Replacements in a nanobody designed against FliW

The target was FliW, a flagellar assembly factor from Bacillales.

Target sequence: MEEGNTVSATTSVYHFEQGIPGFEHLHHFVFSDLEQELPIKLMQSVDDQEISLLIVNPFFFYPEYEWELSDSAKQELQIQTEQDIEIWSILTMATEPSEATINLLAPLVLNPNQMTGKQLILHDSTYSSRAPLNRT

Starting nanobody: QVQLVESGGGLVQPGGSLRLSCVDSRSISRSFLDNWYRQAPGKERELVAALLPGVVLKYADSVKGRFTISRDNAKNTVYLQMRDLKPEDTAVYYCNLIFEEDIFNGPWGQGTQVTVSS

Here is the predicted structure of the unmutated complex.
Amino acid sequence: MEEGNTVSATTSVYHFEQGIPGFEHLHHFVFSDLEQELPIKLMQSVDDQEISLLIVNPFFFYPEYEWELSDSAKQELQIQTEQDIEIWSILTMATEPSEATINLLAPLVLNPNQMTGKQLILHDSTYSSRAPLNRT
Amino acid sequence: QVQLVESGGGLVQPGGSLRLSCVDSRSISRSFLDNWYRQAPGKERELVAALLPGVVLKYADSVKGRFTISRDNAKNTVYLQMRDLKPEDTAVYYCNLIFEEDIFNGPWGQGTQVTVSS
């Protein structure tokens, strides 16, 4: 079984209309692979080169992860089909590497076809903002 | 200067085992993403295994069940345990470690040759 060809990501600038929580003034981000075959990327601000975040595919670590994307978020991000949706979670490393966490409470939603993005907060969920990376 | 040292390669018969080691010669930094790659003559480099802290992210389909990636934090050493080796595993093996303080550039070492033939 051969991997697809769906790397649509050249280095393209994504627009975050309201920034992200804690960095509301940063509106432009680029995303790059650390290693193409892995579920991890680097999210870097174009507006402030000191700001970089590690992000992971949350479904790799938590296959049961699910929630509903609101109609207002779909309109804001110009989402029309599921192919317009990418979900990522911020990875936070800790002093002890085994204590790394991912933010399942506040996912990043990207539309790679429109180059828009938003960090949502899942107010009605019980997901943790510091879910363990290592579940064992 | 090169700060990663791979070792443990050699000539082995089919069905044999080897354990490769990767040590950061500066020994102070701790990586968060540890990768093993291999490159056979005339072929592109391929990712063999990848490890986050406590989580294996990937094994190449051709090595699943035969290779194991691990890390000994006390020794700051990443291992690739290879079992049931086959002629198609013949390649130069490289580690590539990514560090939180320098995400853009994990260095490459010289590699270690693994040759599987009878």
């Amino acid at each position: 079984m051969e991997e697809g060809n769906t790397v649509s990501a050249t280095t393209s600038v994504y627009h975050f209309e309201q920034g992200i929580p804690g960095f509301e003034h940063l509106h432009h981000f680029v995303f790059s692979d650390l290693e193409q075959e892995l579920p991890i990327k680097l999210m870097q601000s174009v507006d402030d080169q000191e700001i970089s975040l590690l992000i992971v595919n949350p479904f790799f670590f938590y296959p049961e992860y699910e929630w509903e994307l609101s109609d207002s978020a779909k309109q804001e991000l110009q989402i029309q089909t599921e192919q317009d949706i990418e979900i990522w979670s911020i990875l936070t490393m800790a002093t002890e590497p085994s204590e790394a966490t991912i933010n399942l409470l506040a996912p990043l939603v990207l539309n790679p076809n429109q180059m828009t993005g938003k960090q949502l907060i899942l107010h009605d969920s019980t997901y943790s903002s510091r879910a363990p990376l290592n579940r064992t | 200067q090169v700060q990663l040292v791979e070792s443990g390669g050699g000539l082995v018969q089919p069905g044999g085992s080897l354990r490769l080691s990767c040590v950061d010669s500066r020994s102070i930094s701790r990586s968060f993403l540890d990768n093993w790659y291999r490159q056979a003559p005339g072929k592109e480099r391929e990712l063999v295994a990848a490890l986050l802290p406590g989580v294996v992210l990937k094994y190449a389909d051709s090595v699943k069940g035969r290779f194991t990636i691990s890390r000994d934090n006390a020794k700051n050493t990443v291992y690739l345990q290879m079992r049931d080796l086959k002629p198609e595993d013949t390649a130069v093996y490289y580690c590539n470690l990514i560090f939180e303080e320098d995400i853009f550039n994990g260095p490459w070492g010289q590699g270690t040759q693994v040759t599987v033939s009878s």

The site on FliW combined a loop running from Leu34 to Pro39, strand residues Ile40, Leu42, Leu54 and Leu91, helical Phe60 and Phe61, and loops around Met93, Pro97 and Leu133. It was largely hydrophobic, with acidic groups at Glu35, Glu37 and Glu96. Both chains are numbered sequentially, without an antibody numbering scheme.

All structures and outcomes below were computed, and binding was never measured. Each mutant was made from, and compared with, the best design so far, called the current lead.

1. G54E, in CDR2, ranked better than the starting design. The binder's Gly54 had only grazed target Asn134, whereas glutamate rested against target Ser98, plausibly supplying contact that glycine, with no side chain, could not. Binder Leu47 lost its contact with target Glu35. The mutant became the current lead.

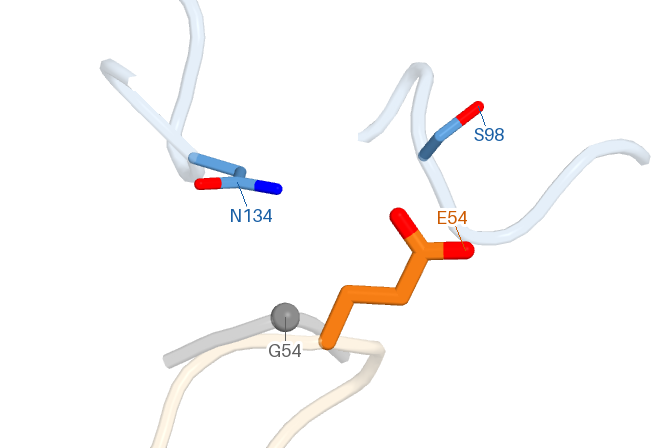
G54E beside target Ser98 and Asn134, with the old side chain in gray, the new one in orange and target residues in blue. Each close-up shows one of several predicted models, with close polar atoms joined by dashes; some don't hold up in repeat predictions, and the text doesn't count them.

2. K58S, also in CDR2, was predicted to be deleterious. The binder's Lys58 had lain against target Glu37 and Leu38 and formed a salt bridge with Glu37. Short, uncharged serine only brushed Leu38, and binder Leu47 also lost Glu37. Both reach and charge probably mattered in this arrangement, and lysine was kept.

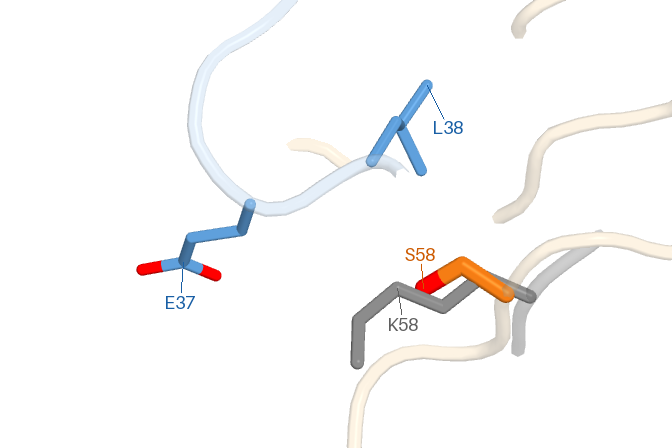
K58S with target Glu37 and Leu38.

3. The K58Y mutant ranked worse than the current lead. Tyrosine preserved the packing against target Glu37 and Leu38 but could not form the salt bridge, suggesting that bulk did not substitute for charge here. Binder Leu33 also lost contact with target Leu34.

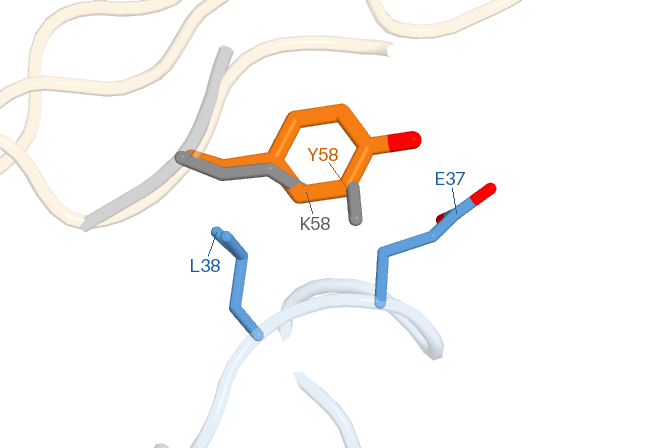
K58Y with target Glu37 and Leu38.

4. Together, L33I in CDR1 and L52I in CDR2 ranked far worse. Binder residue 33 exchanged target Leu34 for Ile40 while keeping Leu38, and residue 52 exchanged Phe61 for Ile40 while keeping Leu133. Some contacts appeared elsewhere, but binder Leu47 lost target Leu38, and Lys58 lost its packing on Glu37 and Leu38. Isoleucine branches closer to the backbone than leucine, so shape may have disturbed the fit, although neither replacement could be blamed individually.

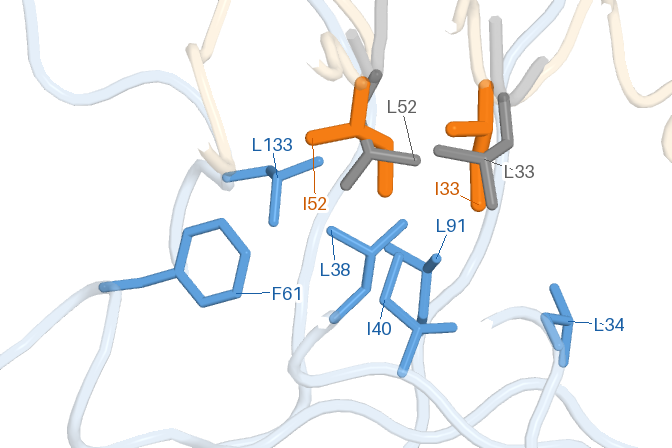
L33I and L52I among target Leu34, Leu38, Ile40, Phe61, Leu91 and Leu133.

5. The combination of P53F in CDR2 and E100L in CDR3 was predicted to bind more tightly. The binder's Phe53 kept proline's contacts with target Met93 and Pro97 and extended to Ala100. Leu100 lay against target Met93, as glutamate had. A larger ring and the removal of a charge could each suit this nonpolar patch, but their contributions were not separated. Both were carried forward.

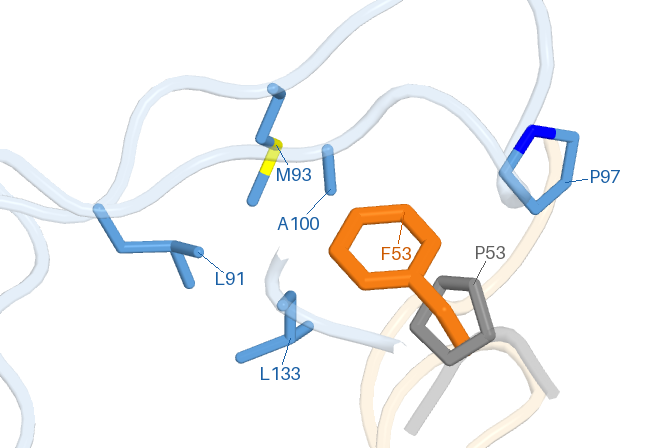
P53F near target Leu91, Met93, Pro97, Ala100 and Leu133.

6. F32I in CDR1, paired with K58Y, ranked worse. The binder's Phe32 had spanned target Leu34, Leu54 and Met93, of which the smaller isoleucine retained only Leu54. Tyr58 contacted target Leu38 but not Glu37, and the salt bridge was gone. Because K58Y alone had already been unfavorable, the cost of F32I was uncertain.

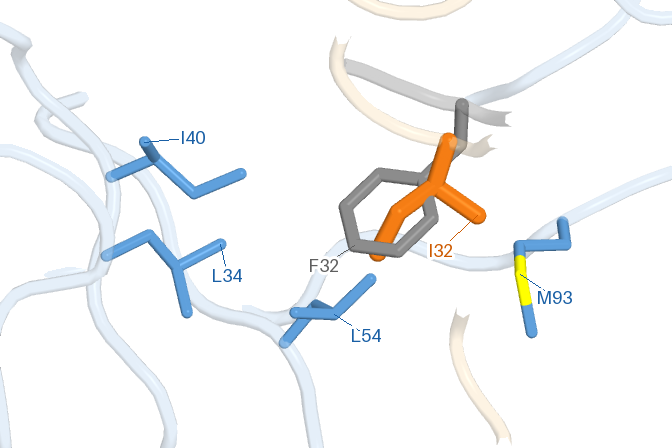
F32I with target Leu34, Ile40, Leu54 and Met93.

7. A deleterious effect was predicted for V55P in CDR2. Like valine, proline contacted target Leu133 and Asn134, but it missed Phe61. Binder Glu54 gained target Asn134, while binder Ile98 lost Leu34. Valine's shape may have fitted better, or proline may have constrained the loop unfavorably.

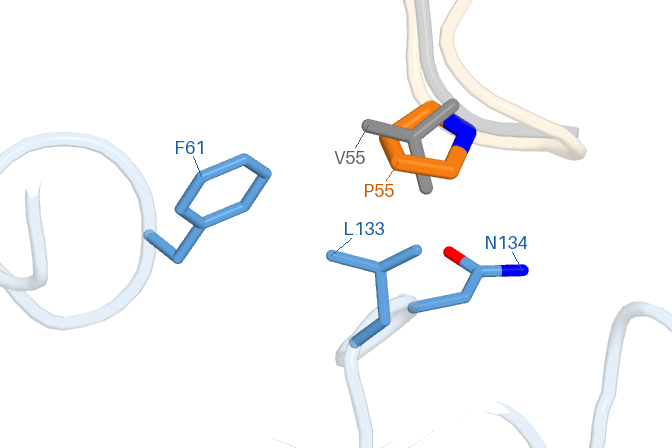
V55P with target Phe61, Leu133 and Asn134.

8. R30G, in CDR1, was predicted to be neutral. The binder's Arg30 had formed a salt bridge with target Glu96 in the starting design, but in the current lead it merely rested on Pro97. Glycine made no consistent contact, implying that this packing contributed little. The current lead was unchanged.

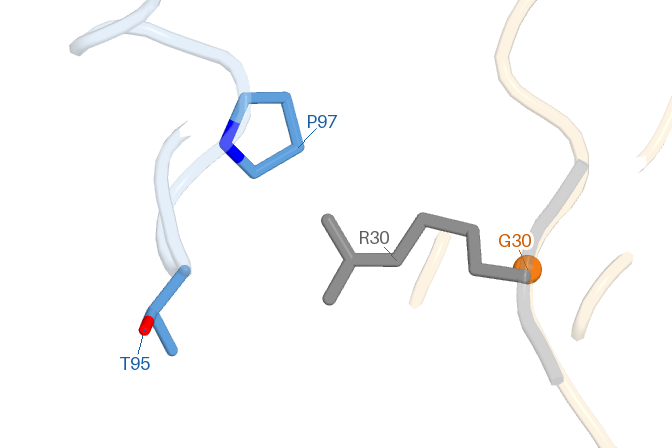
R30G near target Thr95 and Pro97.

9. With L33Q alone, the nanobody was predicted to bind more weakly. The binder's Leu33 had nestled against target Leu34 and Leu38, whereas glutamine only skimmed Leu38 and Ile40. Binder Tyr37 also lost its packing on target Glu35. A polar amide was probably a poor match for these aliphatic neighbors.

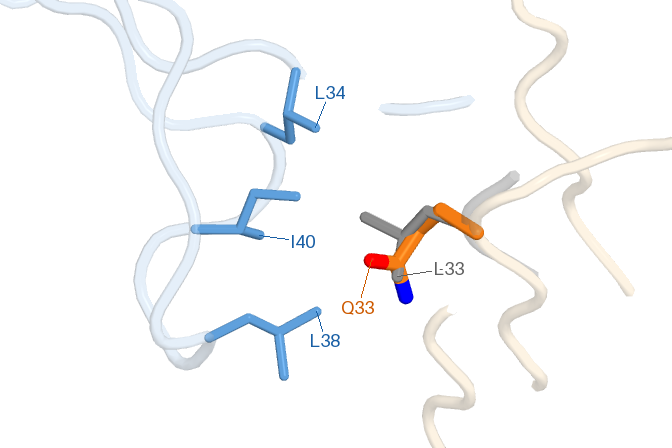
L33Q with target Leu34, Leu38 and Ile40.

10. R30K left the ranking essentially unchanged and was not adopted. Lysine retained the positive charge but lost arginine's contact with target Pro97 and found no stable partner. As with glycine, the result suggested that binder position 30 was peripheral.

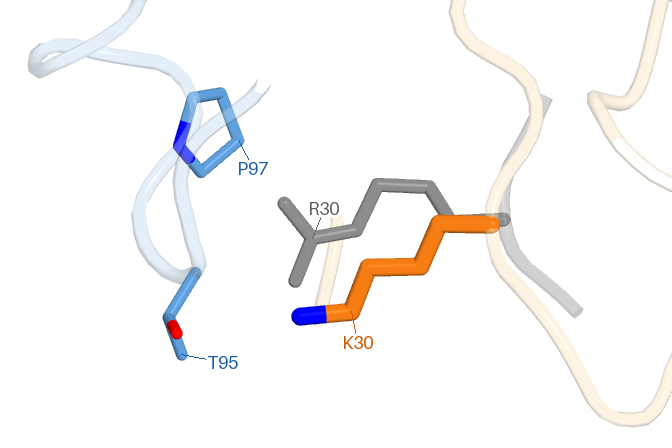
R30K near target Thr95 and Pro97.

11. The F32I and L33A double mutant ranked worse. The binder's Ile32 only grazed target Leu34, Leu54 and Met93, and Ala33 lost Leu34 and scarcely reached Leu38. Binder Leu47 and Ala50 also lost target Leu38. Gains elsewhere, including a salt bridge from binder Arg30 to target Glu96, did not compensate. Shrinking both side chains probably left the hydrophobic surface underfilled.

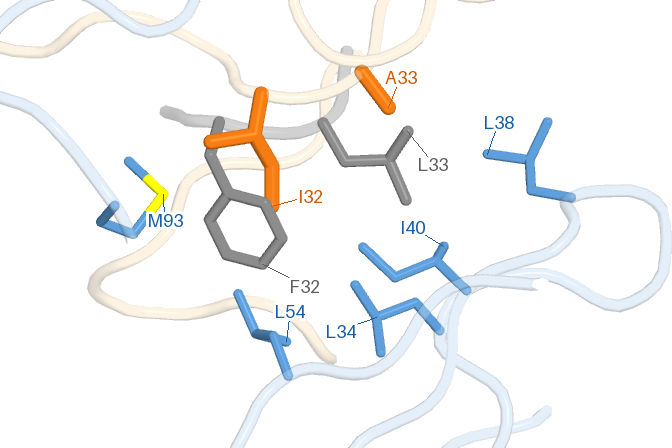
F32I and L33A among target Leu34, Leu38, Ile40, Leu54 and Met93.

12. L100P ranked about level with the current lead, and leucine was retained. Proline contacted target Met93, as leucine and glutamate had, so this contact apparently did not require a particular side-chain shape.

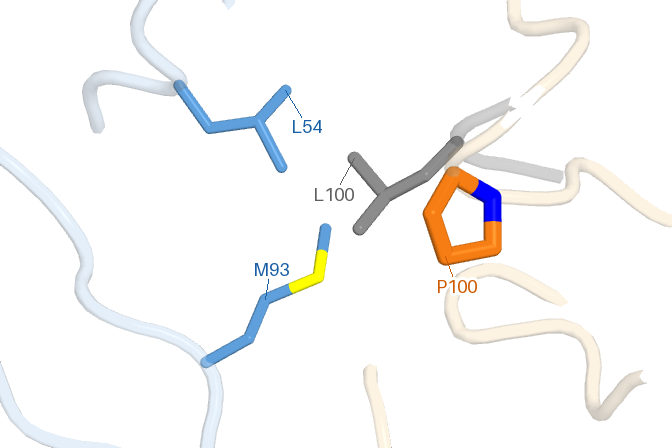
L100P with target Leu54 and Met93.

13. L57P, in CDR2, was predicted to be beneficial. The binder's Leu57 had contacted target Leu38, Pro39, Phe60 and Phe61, yet proline only brushed Phe60. Its neighbors shifted: binder Leu52 traded target Leu133 for Pro39, Phe53 traded Pro97 and Ala100 for Ile40, and Phe32 gained Pro97. Proline's own contacts did not explain the improvement, but its restricted backbone may have favored a better-seated loop. This mutant became the current lead.

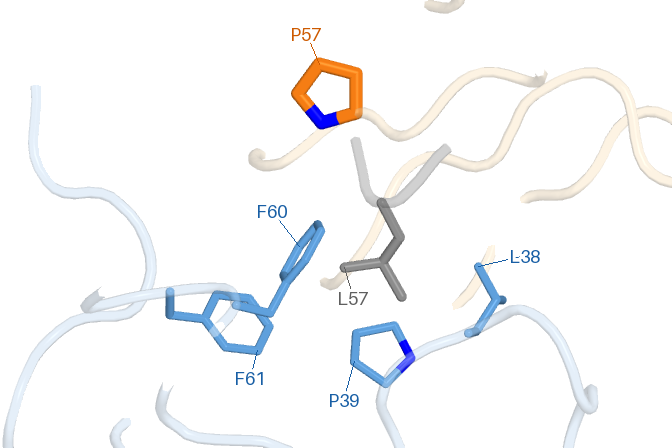
L57P with target Leu38, Pro39, Phe60 and Phe61.

14. V55L ranked worse. Leucine kept valine's contacts, now with target Ser98 and Asn134, and added Leu133. Other gains included a restored salt bridge between binder Lys58 and target Glu37. However, binder Phe32 lost target Pro97, Leu33 lost Leu34, and Tyr37 lost its packing on Glu35. The longer side chain may have improved local contact at the expense of the wider fit.

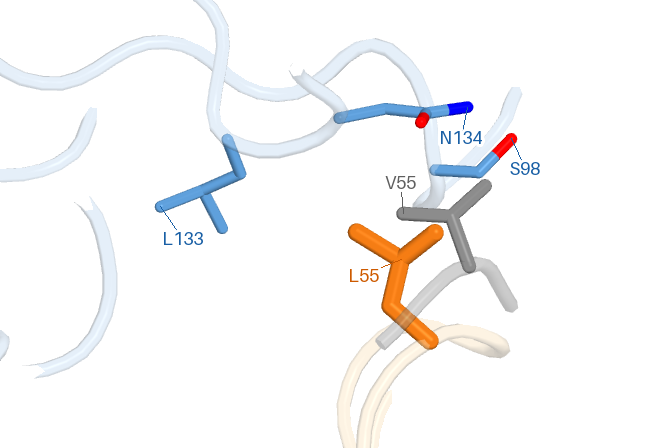
V55L with target Ser98, Leu133 and Asn134.

15. K58Y, now in the L57P background, was predicted to be neutral. Here the binder's Lys58 hydrogen-bonded to the backbone of target Glu37 and lay against Phe60, while tyrosine contacted only Leu38. With no salt bridge to lose, the replacement may have cost less than before. Lysine was retained.

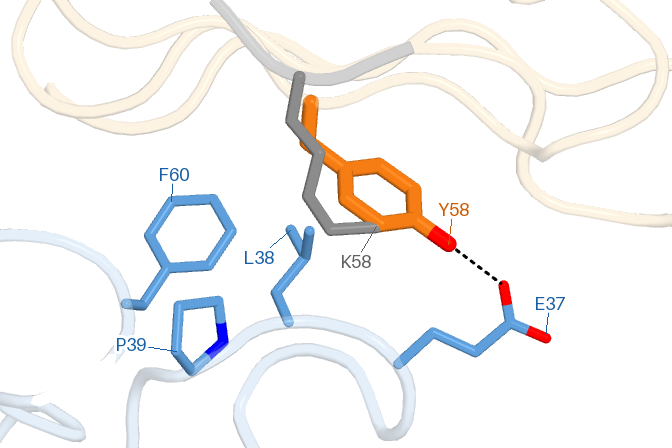
K58Y with target Glu37, Leu38, Pro39 and Phe60.

The best design was mutant 13, carrying P53F, G54E, L57P and E100L. It ranked far better than the starting nanobody, and its interface was predicted with confidence.

Final nanobody: QVQLVESGGGLVQPGGSLRLSCVDSRSISRSFLDNWYRQAPGKERELVAALLFEVVPKYADSVKGRFTISRDNAKNTVYLQMRDLKPEDTAVYYCNLIFLEDIFNGPWGQGTQVTVSS

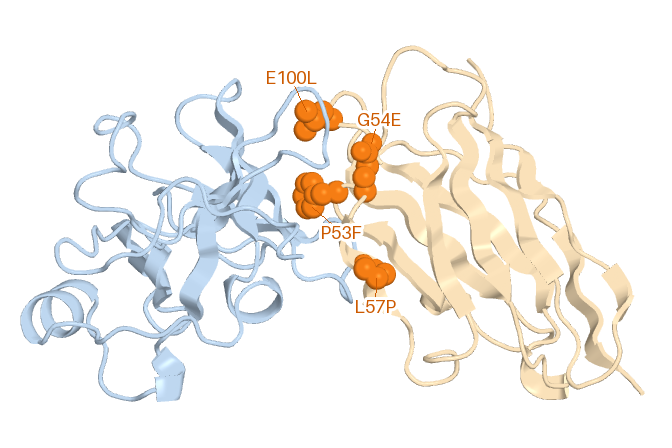
The final complex, with the target in pale blue, the binder in pale orange and side chains that differ from the start as orange spheres.

Overall, the predictions favored well-fitted hydrophobic coverage of FliW. In CDR1, they favored an aromatic residue at 32 over target Leu34, Leu54 and Met93, and leucine at 33 against Leu34, Leu38 and Ile40. In CDR2, Leu52 covered target Leu38, Pro39, Phe60 and Phe61, and Phe53 covered Ile40, Leu91, Met93 and Leu133. The evidence for positions 32, 52 and 53 came only from paired replacements. Single replacements supported glutamate at 54, compact valine at 55 and proline at 57, along with lysine at 58 wherever it formed a salt bridge with target Glu37.

Binder position 30 was tolerant, and position 100 accepted leucine or proline. Binder Tyr37, Leu47, Val56, Ile103 and Phe104 also contacted the target but were not varied. The predictions argued against a polar residue at 33, shrinking 32 and 33 together, isoleucine at both 33 and 52, and proline or leucine at 55.